The target is an actinomycete protein of the sigma 54 modulation protein / S30EA ribosomal protein family, or possibly one domain of it. The site is a stretch of β-strands with its adjoining loops and helical residues, and the binder is a nanobody of 118 residues.

Target sequence: MSEPQDARTGILDEVLHLSGGFSEADRPWVREALSGLVPHLSRWDPESMLLDVSVKHRDGKEQQVTLRAELPGYPPLVAKATERNLERAMAEAKRQLIQQIEDEKKKREPKSNRLLRKKMT

Starting nanobody: EVQLVESGGGLVQPGGSLTLSCAASGFTVSEASMAWYRQAPGKKRELVAAIFIDGYTIYMDSVKGRFTISRDNAKNSVYLQMNSLRAEDTAVYYCARKSSPGSLKASWGQGTLVTVSS

The two are predicted to dock like this:
């Protein structure tokens, strides 16, 4: 399938919607800034996900980035970060969303796998 | 059991309007993220519009200003109001529930055909 390898590196091109405060001119930068999400999204088909990023007060003193994710089997995930610097706000929102995804994964992990991982650490 | 039943598709002239409906059962639409997708012959299915649990909406660029997604909690239904229809809007339209407890896949309806033609 010609699209799977590009979909893994370009999964954000398929699922990432840019909303209020961002435009398509921002997409290359936003994709790069959010690239760390890709490993955490691998268990879902792109068609099954919704991912949206928006910013309020862009270019102001309190730039607020919001990441919204709807992932099948998980509760809705919303991560918000407010920073003076847009890149920092994006990075912090990304970190929060990754944490929420990983927390939800741990809740659904069988207890025997948790005990085995604990022994390895 | 989750069911999504689309209706309201049909033949319409360019510039016309059409309202698609998606009746849901087995869950409450206000507690889920809902979306409309479309698929034209020979093309990949694409997101048209979505409404998140908190009511936030998103639209693909080519339909912004022409299409409106909404939900009616009393009727447990989701709608797509389509105005200023164009030939390129011709497709099978699918309602989807994007959040599904315990599943890695969205729930989909069977689709309703919209044909925009003179």
């Amino acid at each position: 399938m010609s699209e799977p390898q590009d979909a893994r590196t370009g999964i954000l091109d398929e699922v990432l919607h840019l909303s209020g405060g961002f435009s398509e001119a921002d997409r290359p930068w936003v994709r790069e800034a959010l690239s760390g999400l890709v490993p955490h999204l691998s268990r879902w088909d792109p068609e099954s996900m919704l991912l949206d990023v928006s910013v309020k007060h862009r270019d102001g003193k309190e730039q607020q980035v919001t990441l919204r994710a709807e992932l099948p089997g998980y509760p809705p995930l919303v991560a918000k970060a407010t920073e003076r610097n847009l890149e920092r706000a994006m990075a912090e929102a990304k970190r929060q969303l990754i944490q929420q995804i990983e927390d939800e994964k741990k809740k659904r992990e069988p207890k025997s796998n948790r005990l085995l991982r604990k022994k390895m650490t | 059991e989750v069911q999504l039943v689309e209706s309201g598709g049909g033949l319409v002239q360019p510039g016309g309007s059409l309202t698609l409906s998606c009746a849901a059962s087995g869950f409450t639409v206000s507690e889920a993220s809902m979306a409309w997708y479309r698929q034209a012959p020979g093309k990949k299915r694409e997101l048209v519009a979505a409404i998140f649990i908190d009511g936030y909406t998103i639209y693909m660029d080519s339909v912004k200003g022409r299409f409106t997604i909404s939900r009616d909690n009393a009727k447990n239904s989701v709608y797509l109001q389509m105005n200023s229809l164009r030939a390129e809007d011709t497709a099978v339209y699918y309602c989807a529930r994007k959040s599904s407890p315990g599943s890695l896949k969205a729930s989909w309806g069977q689709g309703t055909l919209v044909t925009v033609s003179s």

Residues are numbered sequentially along each chain, not by an antibody convention. The target's strands present His17, Leu50, Asp52, Arg68 and Glu70, a hydrophobic side chain among polar and charged ones, bordered by the segments from Asp45 to Met49 and from Leu71 to Pro76. At the start, the nanobody's CDR2 loop lies across the strands while CDR3 reaches the bordering segments. All structures and binding changes described here are computed, and none is measured in the laboratory. Each round modifies the baseline, meaning the best design so far.

In round 1, replacing isoleucine 53 with threonine and serine 103 with histidine seems to enhance predicted affinity. The binder's Ile53 only rests against the target's Pro76. Thr53 keeps that contact and adds hydrogen bonds to the target's Glu70, one through the backbone. Threonine is branched like isoleucine, but its hydroxyl suits a neighbouring carboxylate. His103 simply retains serine's backbone bond to the target's Gly73, so position 53 is the likelier contributor, although this round cannot separate the two. Both replacements enter the baseline.

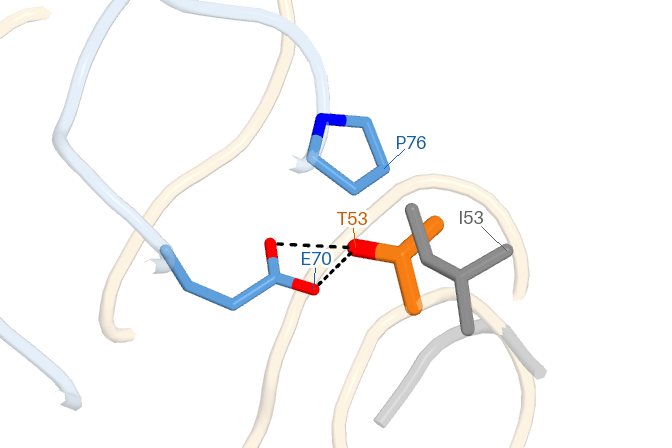
Isoleucine 53 to threonine, with the old side chain in gray, the new one in orange and the target's Glu70 and Pro76 in blue. Dashes in these pictures mark polar contacts in a single prediction; only those that persist from model to model count as bonds in the text.

The round 2 variant, alanine 50 to leucine with lysine 105 to tryptophan, shows greatly reduced binding in the model. The binder's Ala50 sits against the target's Leu50, while Lys105 only grazes the target's Pro72. The variant cannot be placed reliably, so its contacts are unknown. Leucine may crowd a space that fits a methyl group, but the bulky tryptophan could also be responsible. Neither is kept.

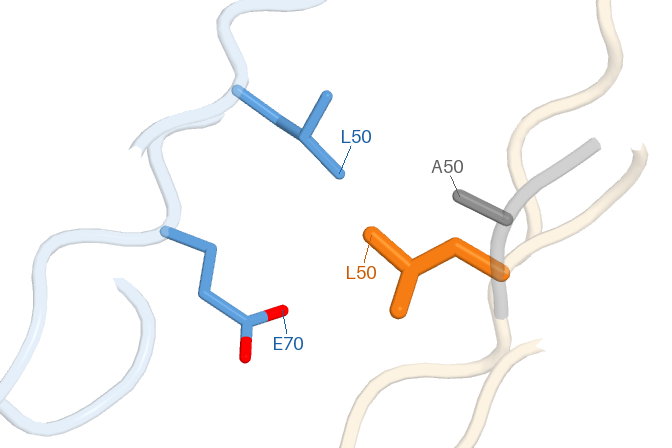
Alanine 50 to leucine, near the target's Leu50 and Glu70.

Round 3, alanine 106 to glutamine: a much worse binder, by prediction. Both residues make only marginal contact with the target's Ser48. The losses appear elsewhere, as the binder's Ala50 and Lys98 leave the target's Leu50 and Lys98 stops packing against Ser48, though the binder's Ile58 now reaches Leu50. The longer side chain may disturb how the nanobody seats itself. Ala106 stays.

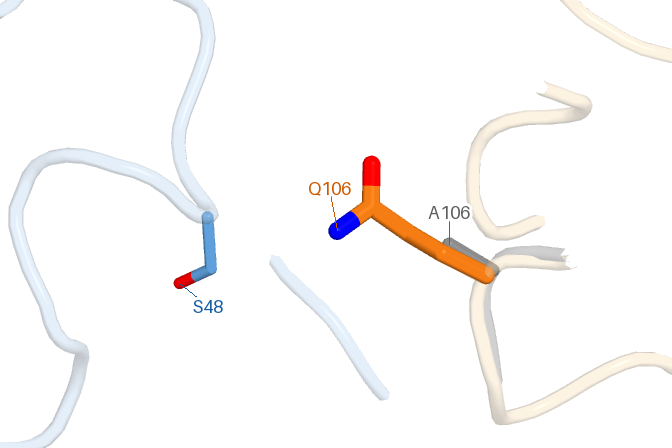
Alanine 106 to glutamine beside the target's Ser48, with the old binder laid onto the new pose.

What tyrosine 56 to lysine produces in round 4 is far weaker predicted binding. In CDR2, Tyr56 hydrogen-bonds to the target's Ser19 and Asp52 and lies against Asp52 and Arg68. Lysine keeps only the Arg68 contact, which brings two positive groups together, and the binder's Ala50 parts from the target's Leu50. A neutral ring with a polar tip appears better suited to this pair of opposite charges, and the baseline keeps it.

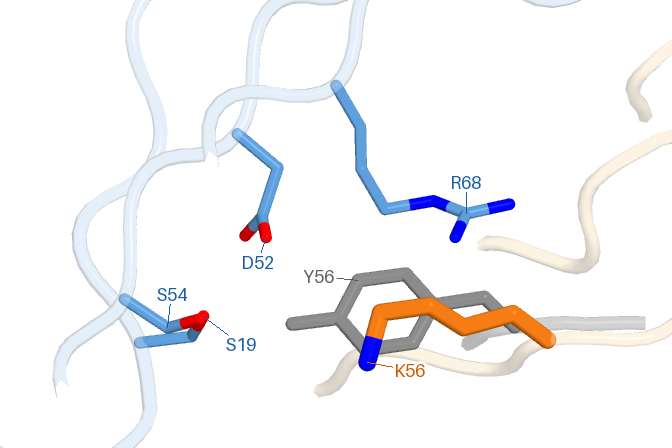
Tyrosine 56 to lysine, with the target's Ser19, Asp52, Ser54 and Arg68.

In round 5, isoleucine 58 to aspartate with lysine 105 to alanine seems to diminish predicted affinity sharply. The binder's Ile58 leans on the target's His17 and Asp52, whereas Lys105 is peripheral. No dependable complex emerges for the variant. Repulsion between the new carboxylate and Asp52 is a reasonable inference, though neither replacement is tested alone. Both are dropped.

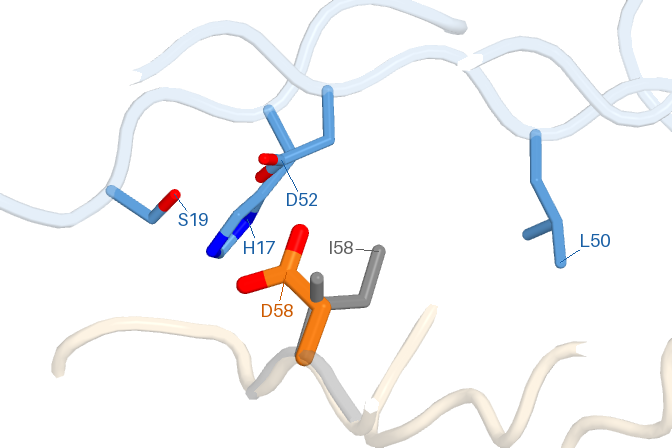
Isoleucine 58 to aspartate, laid onto the earlier pose among the target's His17, Ser19, Leu50 and Asp52.

The round 6 variant, tyrosine 56 to glutamate with lysine 98 to threonine, shows much poorer computed binding. In CDR3, Lys98 hydrogen-bonds to the backbone of the target's Glu47 and runs alongside the residues that follow it. Threonine probably lacks that reach, and glutamate at 56 would put a negative charge by the target's Asp52. Either could matter, but the variant's placement is too uncertain to say. The baseline stands.

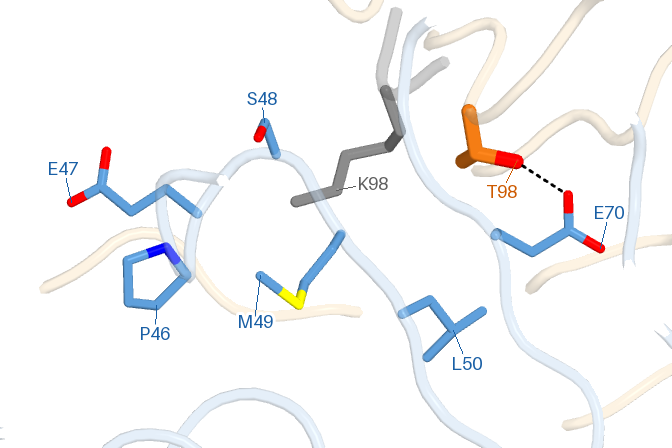
Lysine 98 to threonine, with the target's Pro46 to Leu50 segment and Glu70.

Round 7, serine 33 to threonine: expected to be a far worse binder. Ser33, in CDR1, touches the target's Glu70, and threonine adds a hydrogen bond to it. Meanwhile the binder's Ala50 and Lys98 lose the target's Leu50, and Thr53 loses the target's Pro76. The extra methyl group may wedge the surfaces apart, costing more than the new bond returns. Threonine is not retained.

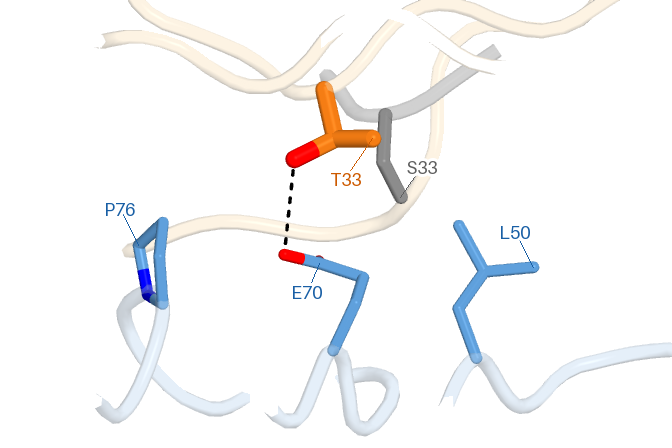
Serine 33 to threonine, near the target's Leu50, Glu70 and Pro76.

What serine 33 to alanine produces in round 8 is tighter predicted binding. Alanine still meets the target's Glu70, and CDR3 gains contacts: Leu104 forms a backbone hydrogen bond to the target's Ser48, and Ala106 settles against the target's Glu47. With alanine ahead of serine and serine well ahead of threonine, small size appears to matter more here than hydrogen bonding. Ala33 joins the baseline.

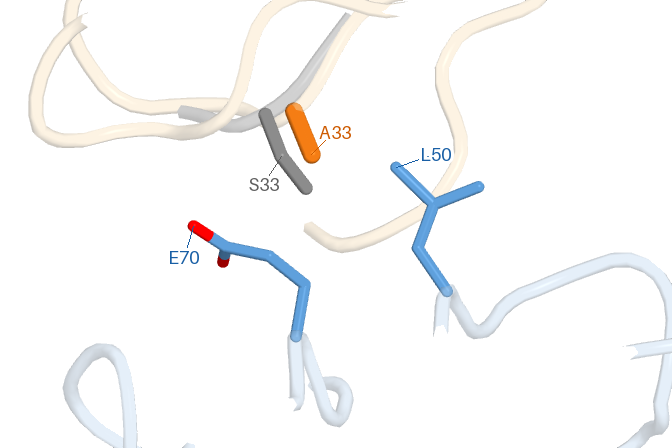
Serine 33 to alanine, near the target's Leu50 and Glu70.

In round 9, phenylalanine 52 to methionine with serine 99 to aspartate seems to lower modelled affinity greatly. Methionine reaches the same target residues as Phe52, namely Leu50, Arg68 and Glu70, though without a rigid, flat face. The binder's Ser99 hydrogen-bonds to Glu70 and to the backbone of the target's Ser48. Aspartate trades those bonds for contacts with the target's Leu71 and Gly73, and sets its charge close to Glu70. Repulsion and loss of the ring may both contribute, and the pair is discarded.

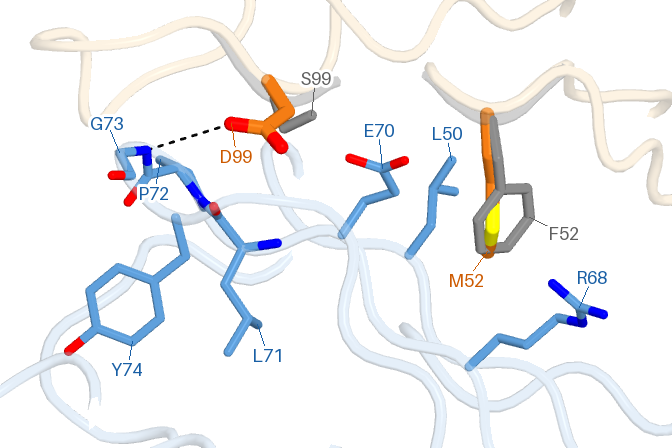
Serine 99 to aspartate and phenylalanine 52 to methionine, with the target's Leu50, Arg68 and Glu70 to Tyr74.

The round 10 variant, phenylalanine 52 to leucine with tyrosine 56 to tryptophan, shows strongly reduced predicted binding. The direct contacts do not explain this, since both residues keep their partners and tryptophan even preserves the hydrogen bond to the target's Asp52. Elsewhere, the binder's Ala50 and Leu104 lose their respective contacts with the target's Leu50 and Ser48, which suggests a poorer overall fit. Phe52 and Tyr56 remain.

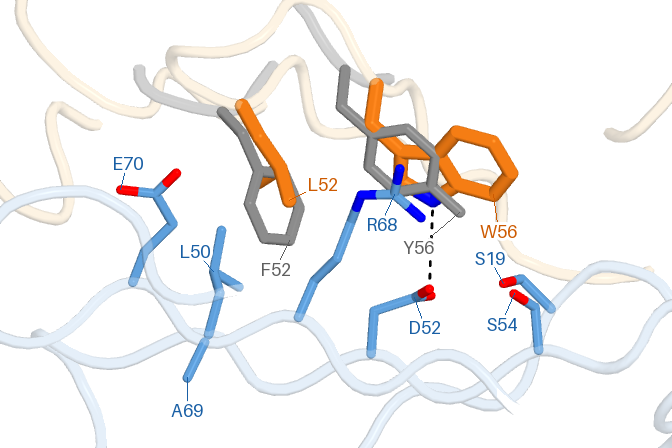
Tyrosine 56 to tryptophan and phenylalanine 52 to leucine, with target residues including Leu50, Asp52, Arg68 and Glu70.

Round 11, threonine 53 to proline: a much weaker binder in the model. Proline keeps the contact with the target's Pro76 but has neither a hydroxyl nor a backbone NH, and the hydrogen bonds to the target's Glu70 disappear. The nanobody shifts, so that its Leu47 and Ile58 meet the target's Leu50 in place of Ala50 and Lys98. The bonds from Thr53 probably help to hold the loop in register, and the baseline is unchanged.

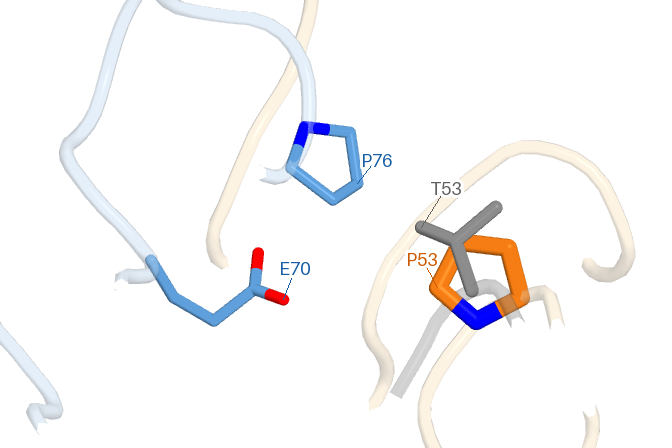
Threonine 53 to proline by the target's Glu70 and Pro76, with the old binder laid onto the new pose.

What alanine 33 to serine and lysine 105 to phenylalanine produce in round 12 is far weaker computed binding. Ser33 only brushes the target's Leu50 and Glu70, and Phe105 finds no lasting partner where lysine skims the target's Asp45 and Ser48. The CDR3 contacts gained in round 8 vanish, consistent with a preference for alanine at 33, although phenylalanine may add to the cost. Neither replacement goes forward.

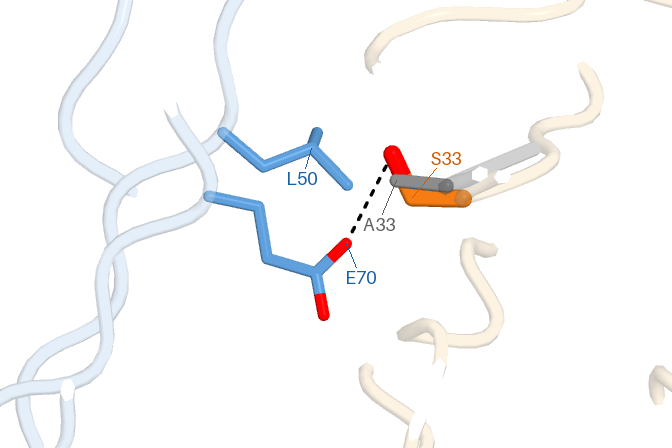
Alanine 33 to serine, near the target's Leu50 and Glu70.

In round 13, isoleucine 58 to glutamine with serine 99 to tyrosine seems to diminish predicted affinity. Gln58 stays against the target's His17 and hydrogen-bonds to its Asp52. Tyr99 lies on the target's Pro72 and Gly73, giving up serine's bonds to Ser48 and Glu70. Those lost bonds are a plausible cause, but the two effects are not separated. The baseline holds.

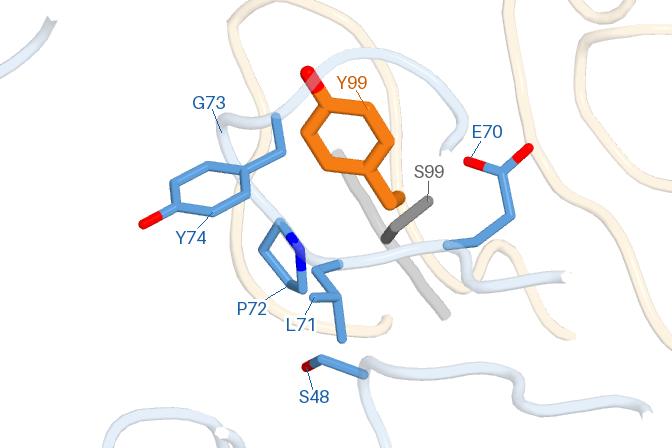
Serine 99 to tyrosine, with the target's Ser48 and Glu70 to Tyr74.

The round 14 variant, histidine 103 to serine, shows essentially unchanged binding in the model. In this baseline His103 hardly reaches the target's Pro72, and serine is similarly loose by Pro72 and Gly73. The neutral reversal supports the inference that Thr53 supplies the gain in round 1. His103 stays in place.

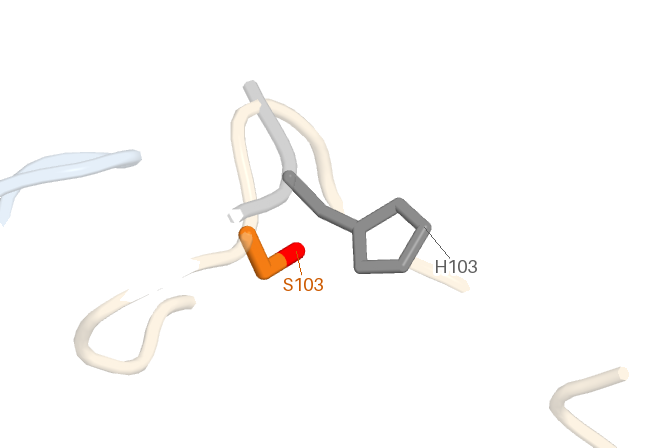
Histidine 103 to serine, with the old binder laid onto the new pose and no target residue near enough to draw.

Round 15, serine 99 to histidine with lysine 105 to histidine: predicted to be a better binder. His99 gives up the backbone bond to the target's Ser48, but keeps the hydrogen bond to Glu70 and extends its packing from Glu70 and Pro72 to Leu71. His105 turns a glancing approach to the target's Asp45 into a hydrogen bond. The binder's Asp54 also exchanges its salt bridge with the target's Arg68 for contact with Pro76. Imidazole can donate a hydrogen bond to a carboxylate, so either histidine may help, and both enter the baseline.

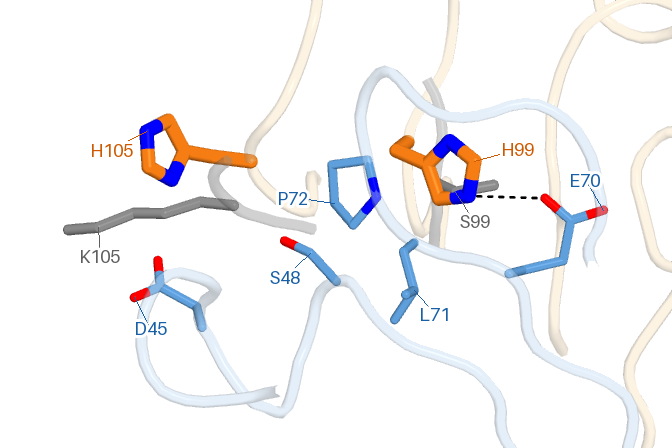
Serine 99 to histidine and lysine 105 to histidine, with the target's Asp45, Ser48, Glu70, Leu71 and Pro72.

What tyrosine 59 to phenylalanine produces in round 16 is practically unaltered predicted binding. This CDR2 position bonds to the target's His17 through its backbone, and phenylalanine does the same, so the hydroxyl appears dispensable. The baseline retains Tyr59.

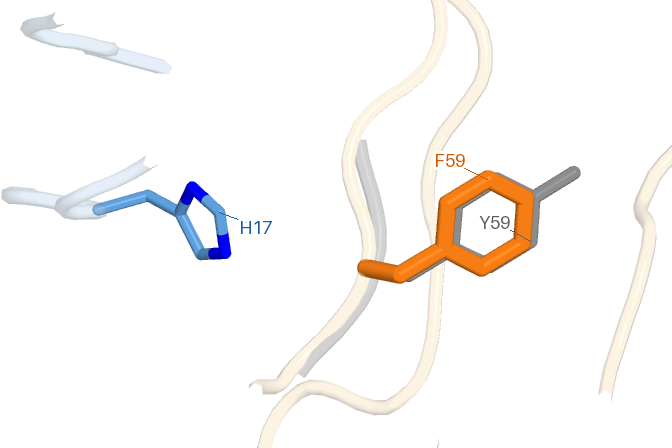
Tyrosine 59 to phenylalanine, beside the target's His17.

In round 17, tyrosine 59 to asparagine with leucine 104 to tyrosine seems to reduce computed affinity severely. Asn59 preserves the backbone bond to the target's His17. Tyr104 contacts the target's Pro72 and Gly73 but loses leucine's backbone bond to Ser48, while the binder's Thr53 and Asp54 stop packing against the target's Glu70 and Pro76, respectively. The larger residue may displace CDR3, or the missing ring at 59 may unsettle CDR2. Both replacements are set aside.

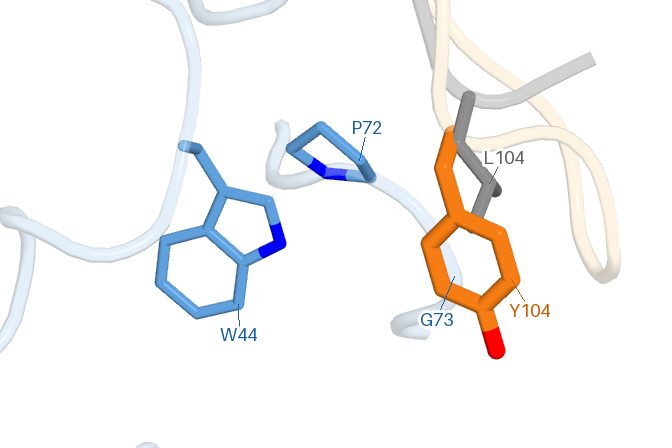
Leucine 104 to tyrosine, with the target's Trp44, Pro72 and Gly73.

The best design overall is the baseline from round 15, carrying Ala33, Thr53, His99, His103 and His105. Its interface is modelled with confidence, and it is predicted to bind far better than the starting nanobody.

Final sequence: EVQLVESGGGLVQPGGSLTLSCAASGFTVSEAAMAWYRQAPGKKRELVAAIFTDGYTIYMDSVKGRFTISRDNAKNSVYLQMNSLRAEDTAVYYCARKHSPGHLHASWGQGTLVTVSS

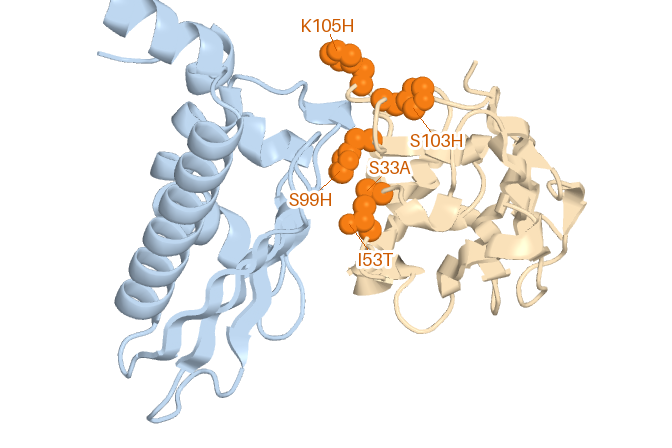
The whole final complex, with the target in pale blue, the binder in pale orange and the side chains that differ from the start as orange spheres.

The predictions favor a binder that fits closely over the target's Leu50 and offers hydrogen bonds to the surrounding acidic residues. The close fit comes from small side chains at binder positions 33 and 50, alongside Phe52 and the long Lys98. Of the binder's polar groups, Thr53 and His99 serve the target's Glu70, Tyr56 its Asp52, His105 its Asp45 and the framework's Trp108 its Glu47. Ile58 covers the target's His17 and Asp52, while Leu104 and a small Ala106 hold the target's Ser48 through backbone bonds. Binder position 103 accepts serine or histidine, and 59 accepts tyrosine or phenylalanine.

The predictions disfavor added bulk at binder positions 33 and 106, proline at 53 and lysine at 56. Paired replacements argue, less directly, against acidic residues at 56, 58 and 99, larger residues at 50 and 104, and loss of the ring at 52. A new hydrogen bond is not expected to help if it costs the packing around the target's Leu50.